# Minibinder mutations against an Arc-like protein from Pseudomonas citronellolis

The target was an Arc-like DNA binding domain-containing protein from Pseudomonas citronellolis, possibly just one domain of it.

Target sequence: MSRIDPQFNLRIPADLKSRVEEAAKLNKRSATAEIIARLEETFEIEGTFERIAPGASISGTAGLLEDMHNQLEQREDEARFDAMAANAESIESHIKSTDRRMTAIEKSLEKVLGLLQKS

The site was almost entirely helical, combining a charged stretch (R38, E41, E44) with a largely hydrophobic surface (I45, F49, I52, I58, L64, M68, L72). The binder was a helical minibinder of 91 residues.

Starting design: SLVDKMEKAVKGEASLREVKDLIREARRAAREAARKGKRREVIIILLGLGAVYAAFASQNPEHADEIMELVLDVVEEAEELMEEHERRRRQ

This is the structural model for those sequences.
Amino acid sequence: MSRIDPQFNLRIPADLKSRVEEAAKLNKRSATAEIIARLEETFEIEGTFERIAPGASISGTAGLLEDMHNQLEQREDEARFDAMAANAESIESHIKSTDRRMTAIEKSLEKVLGLLQKS
Amino acid sequence: SLVDKMEKAVKGEASLREVKDLIREARRAAREAARKGKRREVIIILLGLGAVYAAFASQNPEHADEIMELVLDVVEEAEELMEEHERRRRQ
Repeated sequence: MSRIDPQFNLRIPADLKSRVEEAAKLNKRSATAEIIARLEETFEIEGTFERIAPGASISGTAGLLEDMHNQLEQREDEARFDAMAANAESIESHIKSTDRRMTAIEKSLEKVLGLLQKS
Repeated sequence: SLVDKMEKAVKGEASLREVKDLIREARRAAREAARKGKRREVIIILLGLGAVYAAFASQNPEHADEIMELVLDVVEEAEELMEEHERRRRQ
């Protein structure tokens, strides 16, 4: 077992460097350790998903989850419009709550997809 | 394991009951992982459930809506717990 890890030299954009440093501070580790952990995470997610669904696309599956969410929200909006015609109540708050939840899922999945597509 | 059960379901080898049991188990695992901020585990579970739904719905369209709602319940709960964890970590 080698006790000397090989060196891998990178130039990265300044804004990305700042984001890595901020994340490393939150996780109480070096910027290098933060980068390594994130790379390891993406390979682990990719490998595990390939085992579950060989040949399936991570981005395609994430899009399916988004489509499912939008379909259910649309059905709920239609039912709410029917009820609203009877009661004249507003439904704007429901739409905003669902959008916030969708954005958080997209953010998590886009982060994984972005890491997998860097190269 | 949960990954083994997801693999079986994606292959079309799981009954409706087994898929529902799998989703129930995945919900518990995702809730636990999300509360601890284990984003990797949450992402794997949610993607796995997406794949299970895709495979199951194509072969069992009469049950697709029921499974979709169960999967989305897991996704929404995990999202809330991850948001709560992130708020605590940044404060």

All structures and binding effects here were computed predictions, and none was measured.

Binder helix 1 lay against target T48, R51, I52 and A53. Helix 3 ran from the charged stretch across the hydrophobic surface, and helix 4 reached target M68, H69, L72 and R75, with its tail near L26 and N27. Every mutation below was made in the binder and compared with the current lead, initially the starting design.

## L47H + G48Y + G50L + L72Y

The L47H + G48Y + G50L + L72Y mutant ranked far lower and had no reliable binding pose. Binder L47 had nestled against target F49, I58 and T61, a mostly nonpolar spot for a histidine. Both glycines had just grazed the target, so bulky replacements may have prevented helix 3 from settling. Binder L72 had rested on target M68, H69 and L72. No single mutation could be blamed.

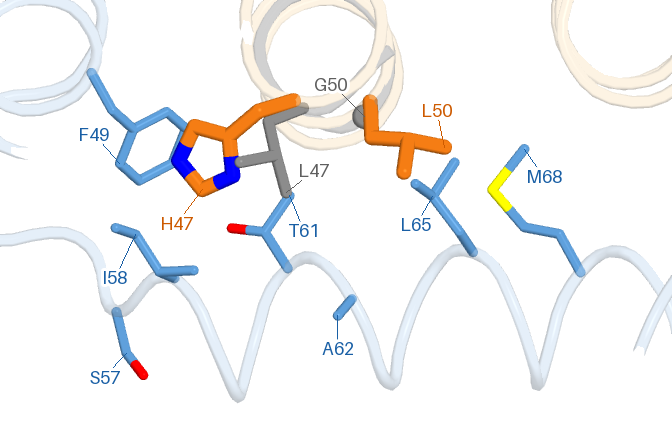
L47H and G50L laid onto the earlier pose near target F49, I58, T61 and L65, with old side chains gray, new ones orange and target residues blue. Here and below, any dashes link polar atoms that lie close in one sampled model; the text counts only contacts that most of the models share.

## E76D

E76D was predicted to boost binding and became the current lead. The glutamate on helix 4 had simply leaned on target H69, whereas the shorter aspartate hydrogen-bonded to it. Binder Y53 also gained a hydrogen bond to target R75, and binder D65 and M68 picked up contacts with target L72 and Q71, respectively. The helix may have seated slightly better as a whole.

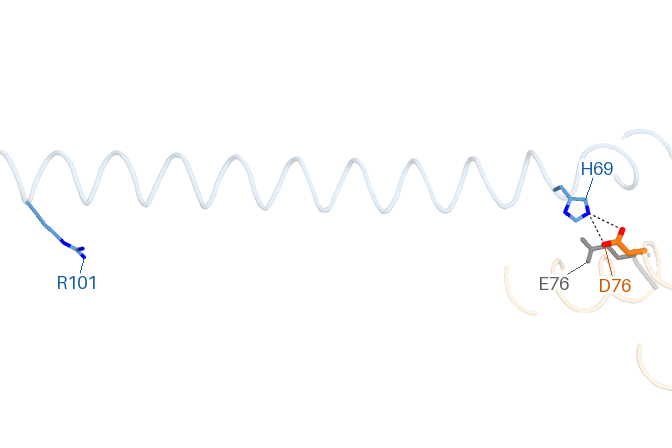
E76D with target H69 and R101.

## R27K

R27K left the ranking essentially unchanged and was not kept. Neither residue at this helix 2 position touched the target consistently, and both were positively charged. The Y53 hydrogen bond and the contact between D65 and target L72 disappeared, suggesting that neither mattered much.

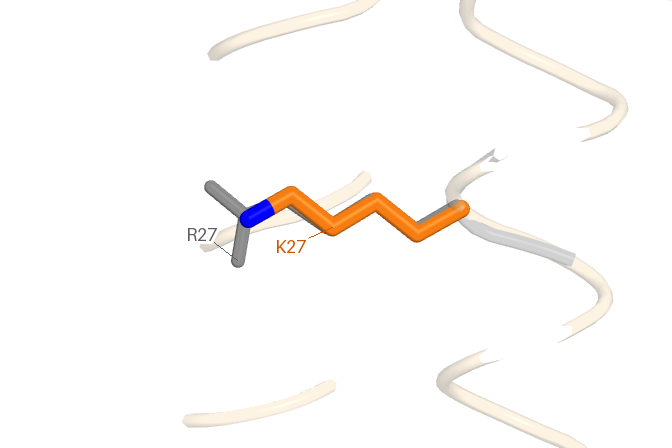
R27K, with no target residue close enough to draw.

## L16H + K38N + R40K

With L16H + K38N + R40K the design ranked higher, and all three were carried forward. Position 16 in helix 2 and position 38 in a loop stayed off the interface. Binder K40, like the arginine before it, lay along target E41, E44 and I45 and formed a salt bridge with E44. Binder R39 lost its salt bridge to target E41. These contacts did not explain the gain.

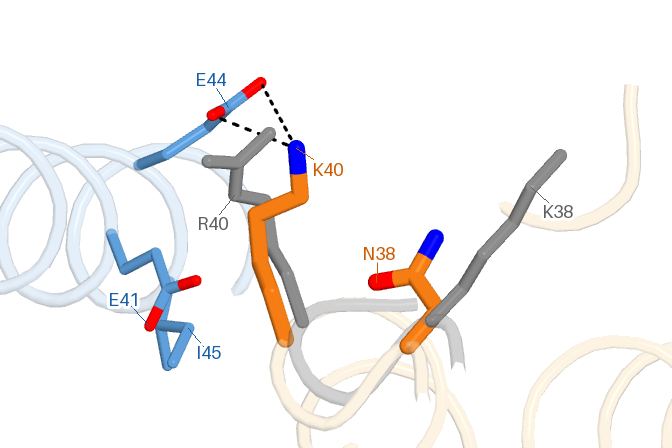
R40K and K38N with target E41, E44 and I45.

## H16L + K40R + H63D + D76E

H16L + K40R + H63D + D76E was predicted to diminish binding. It undid three earlier mutations and added an aspartate away from the target. Binder R40 gained a backbone hydrogen bond to target E41, R39 recovered its salt bridge, and E76 kept the hydrogen bond to target H69, while binder M68 slipped off target Q71. Extra polar contacts evidently did not guarantee a better design.

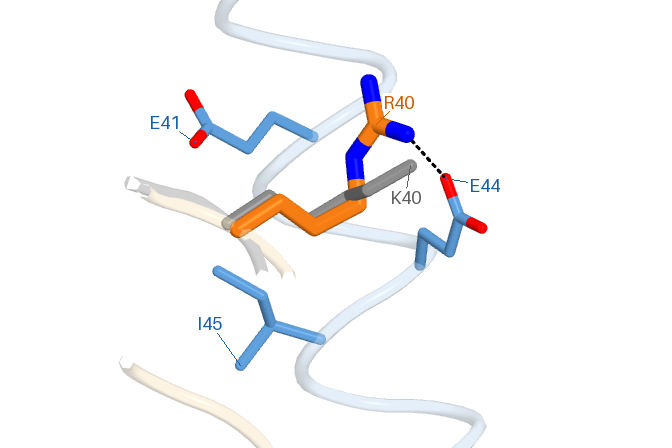
K40R with target E41, E44 and I45.

## M6L + L46I + M68L + E69N

The M6L + L46I + M68L + E69N mutant ranked lower. Positions 6 and 46 kept their contacts, but helix 4 loosened. Binder M68 had spanned target M68, Q71 and L72, whereas leucine reached only M68. Binder N69 merely brushed target L72, and binder V71 and L72 both left target M68. Methionine's longer, more flexible side chain may have suited this patch better, although M68L was never tested alone.

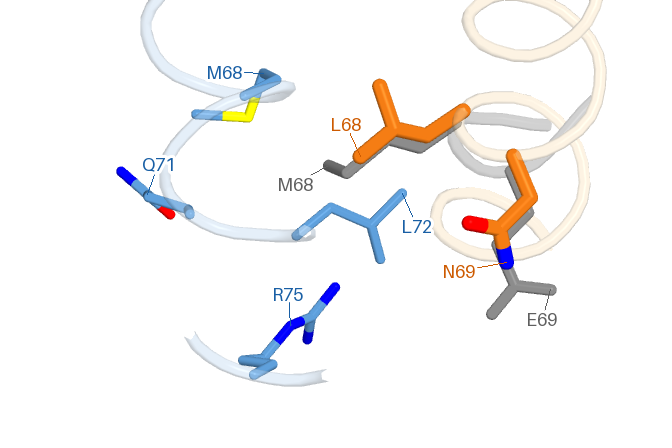
M68L and E69N with target M68, Q71, L72 and R75.

## V3E + M6Y + R39T + L47M

V3E + M6Y + R39T + L47M was predicted to diminish binding sharply, and no dependable pose emerged. It put a charge where V3 had met target T48, R51 and I52, and a large ring where M6 had met I52. It also replaced L47, by then in contact with target F49, I58, T61 and A62. Any relief from removing the positive charge of R39 near target R38 was apparently outweighed.

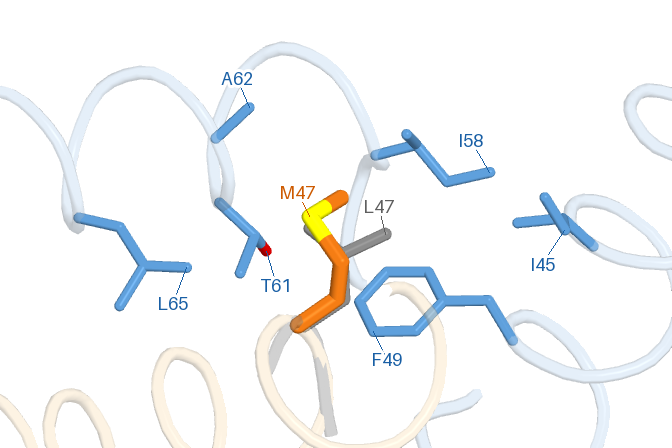
L47M with target F49, I58, T61 and A62.

## V10Y

V10Y ranked about level with the current lead and was set aside. Valine on helix 1 had touched target A53, and tyrosine extended to P54 as well. This loop seemed to have room for a ring without rewarding it.

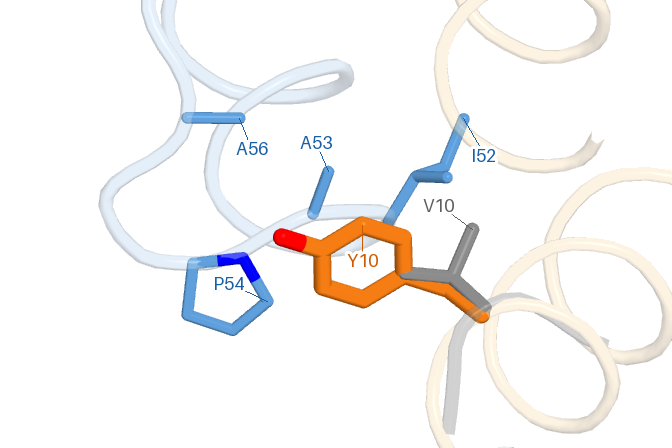
V10Y with target I52, A53 and P54.

## H85Y

Predicted binding hardly moved with H85Y, so the current lead stood. Neither ring, late in helix 4, made a lasting contact with the target.

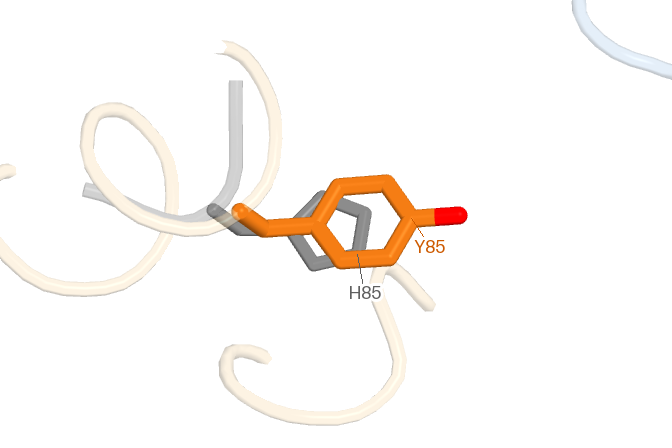
H85Y, with no target residue within drawing range.

## L46V + G48W + G50S + Y53W

L46V + G48W + G50S + Y53W ranked much lower, leaving the binder's placement uncertain. All four lay on helix 3, where L46 had skimmed target L65 and Y53 had covered target L64 and M68. G48 had sat close to target F49 and I52, and G50 close to T61, L64 and L65. Crowding was again plausible, particularly from tryptophan in place of glycine.

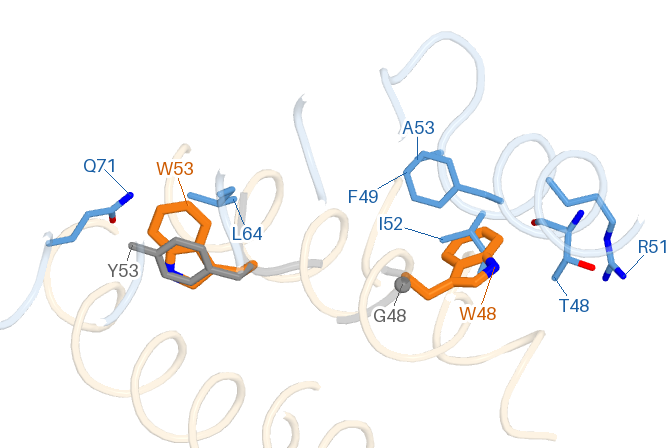
Y53W and G48W laid onto the earlier pose near target F49, I52 and L64.

## M6I + I43L + R89Y

A large drop in predicted binding followed M6I + I43L + R89Y. Binder I6 and L43 still met target I52 and I45, respectively, though V3 lost target T48. The clearest change was at the end of helix 4, where R89 had lain on target L26 and hydrogen-bonded to N27, and tyrosine did neither. Losing that anchor was a likely contributor, but the mutations were not separated.

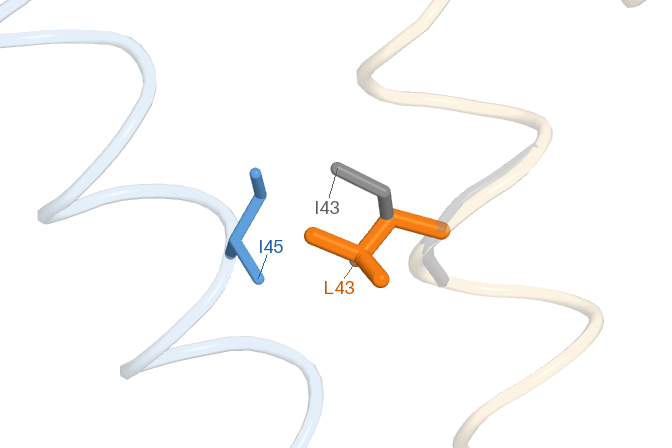
I43L beside target I45, with the old binder laid onto the new pose.

## I43T

I43T made no appreciable difference to the ranking and was not adopted. Threonine on helix 3 touched target I45 as isoleucine had. It is also branched and retains a methyl group, which may have been enough for this contact.

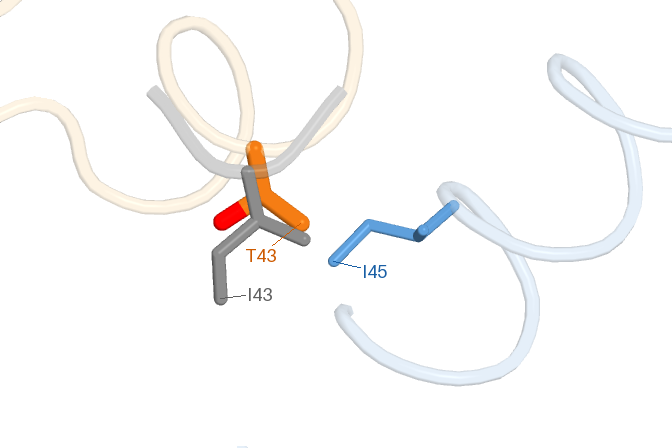
I43T beside target I45.

## D4E + V10Y + K40R + L47F

The D4E + V10Y + K40R + L47F mutant ranked far below the current lead and could not be placed with confidence. V10Y had been harmless alone, and arginine at 40 had been compatible with earlier poses. D4E preserved the charge that paired with target R51. That left L47F as the main suspect, since its rigid ring may not have fitted among target F49, I58, T61 and A62.

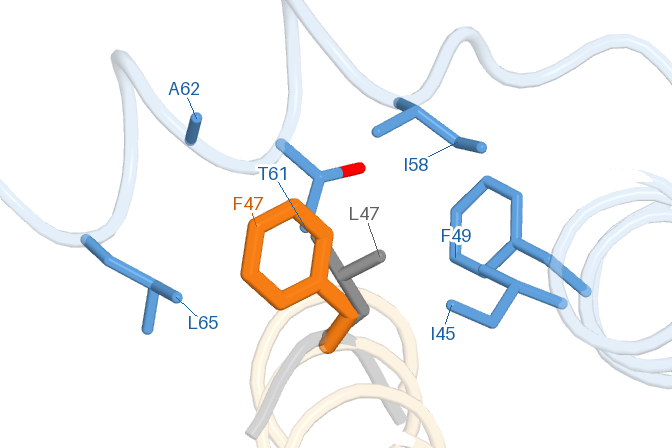
L47F with target F49, I58, T61 and A62.

## Y53F + S58E + D65E + D76E

Predicted binding weakened with Y53F + S58E + D65E + D76E. Binder F53 still covered target L64 and M68, E65 kept the salt bridge to target R75, and position 58 remained off the interface. Binder E76, however, lost the hydrogen bond to target H69. Both mutants that restored glutamate here ranked lower, consistent with a preference for aspartate, though the earlier one had kept that bond.

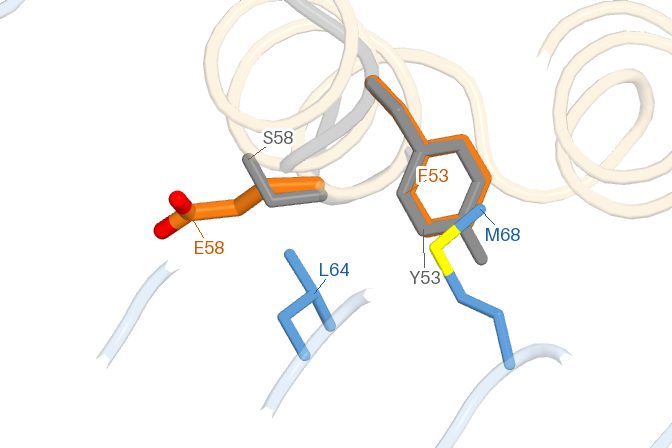
Y53F and S58E with target L64 and M68, the old binder laid onto the new pose.

## M6Y + E7D + R39Y + G48Y

M6Y + E7D + R39Y + G48Y was predicted to diminish binding severely and gave no trustworthy pose. Binder M6, E7 and G48 had all been near target I52, so two new tyrosines could have overfilled that area. As with R39T, any benefit of removing the charge beside target R38 was hidden by the accompanying mutations.

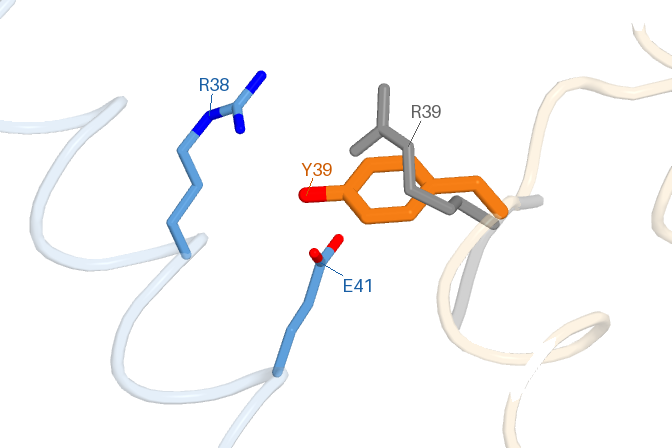
R39Y laid onto the earlier pose near target R38 and E41.

## I43T + E69V + L72H + H85Y

I43T + E69V + L72H + H85Y ranked higher and became the current lead. Binder T43 stayed on target I45, and Y85 remained clear of the target. Binder L72 had touched target M68 and H69, whereas histidine touched H69 and L72. Binder V69 made only glancing contact with target L72, where glutamate had rested. Because I43T and H85Y had each been neutral alone, the gain probably involved position 69, position 72 or the combination. Removing a charge beside a target leucine, or pairing two histidine rings, might have helped.

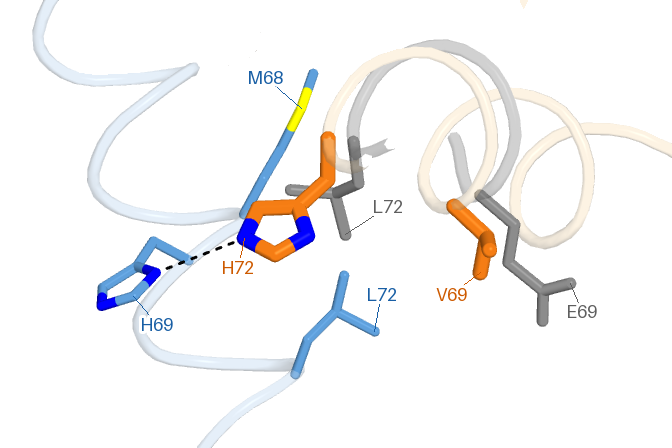
L72H and E69V with target M68, H69 and L72.

## V10F

V10F ranked much the same as the current lead and was not retained. Phenylalanine reached target I52 and P54 in addition to A53. As with tyrosine, broader contact here brought no predicted benefit.

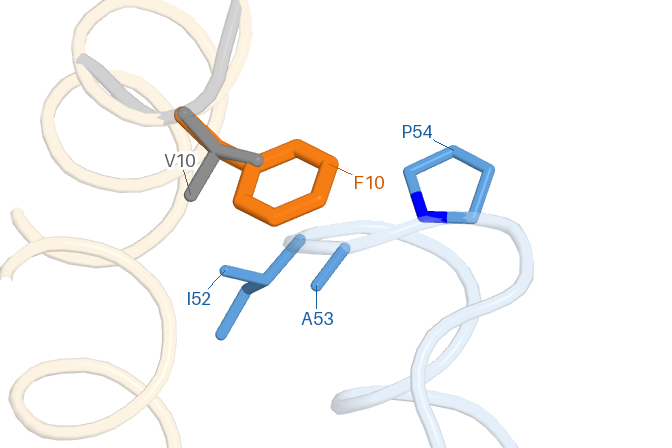
V10F with target I52, A53 and P54.

## The final design

The best design carried L16H + K38N + R40K + I43T + E69V + L72H + E76D + H85Y. It ranked far higher than the start, with a confidently predicted interface. In that model binder R90 also lay on target L26 and formed a salt bridge with E22, while D76 was no longer among the steady contacts.

Final sequence: SLVDKMEKAVKGEASHREVKDLIREARRAAREAARKGNRKEVTIILLGLGAVYAAFASQNPEHADEIMVLVHDVVDEAEELMEEYERRRRQ

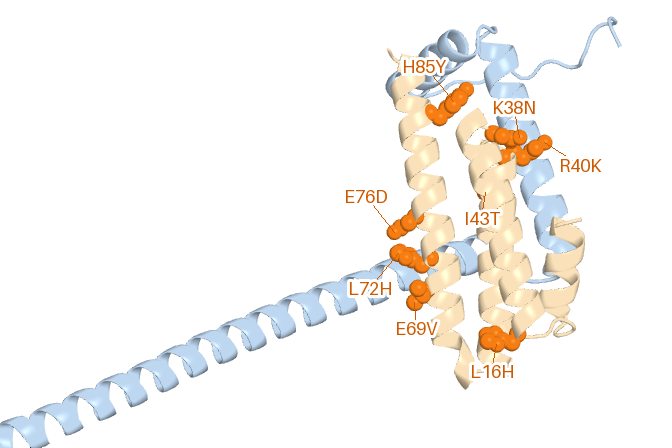
The final complex, with the target pale blue, the binder pale orange and side chains that differ from the start as orange spheres.

## What the predictions favored

The predictions favored a close-fitting hydrophobic center on binder helix 3: L47 against target F49, I58, T61 and A62, flanked by I44 and A51, with aromatic Y53 over target L64 and M68. Binder V3 and M6 supplied modest nonpolar side chains at target I52. Helix 4 did best with methionine at 68, valine at 69, histidine at 72 and aspartate at 76, though only the last was tested alone.

Around this center, the best design paired acidic D4 and E7 with target R51, K40 with target E44, and D65 with target R75. Binder R89 and R90 held the tail against target E22, L26 and N27.

Binder position 10 tolerated aromatic rings and position 43 tolerated threonine, with no gain from either alone. The changes to avoid were replacing L47, enlarging G48 or G50, putting tyrosine at position 6 and giving up R89. Every mutant containing one of these ranked far lower, although each also carried other mutations.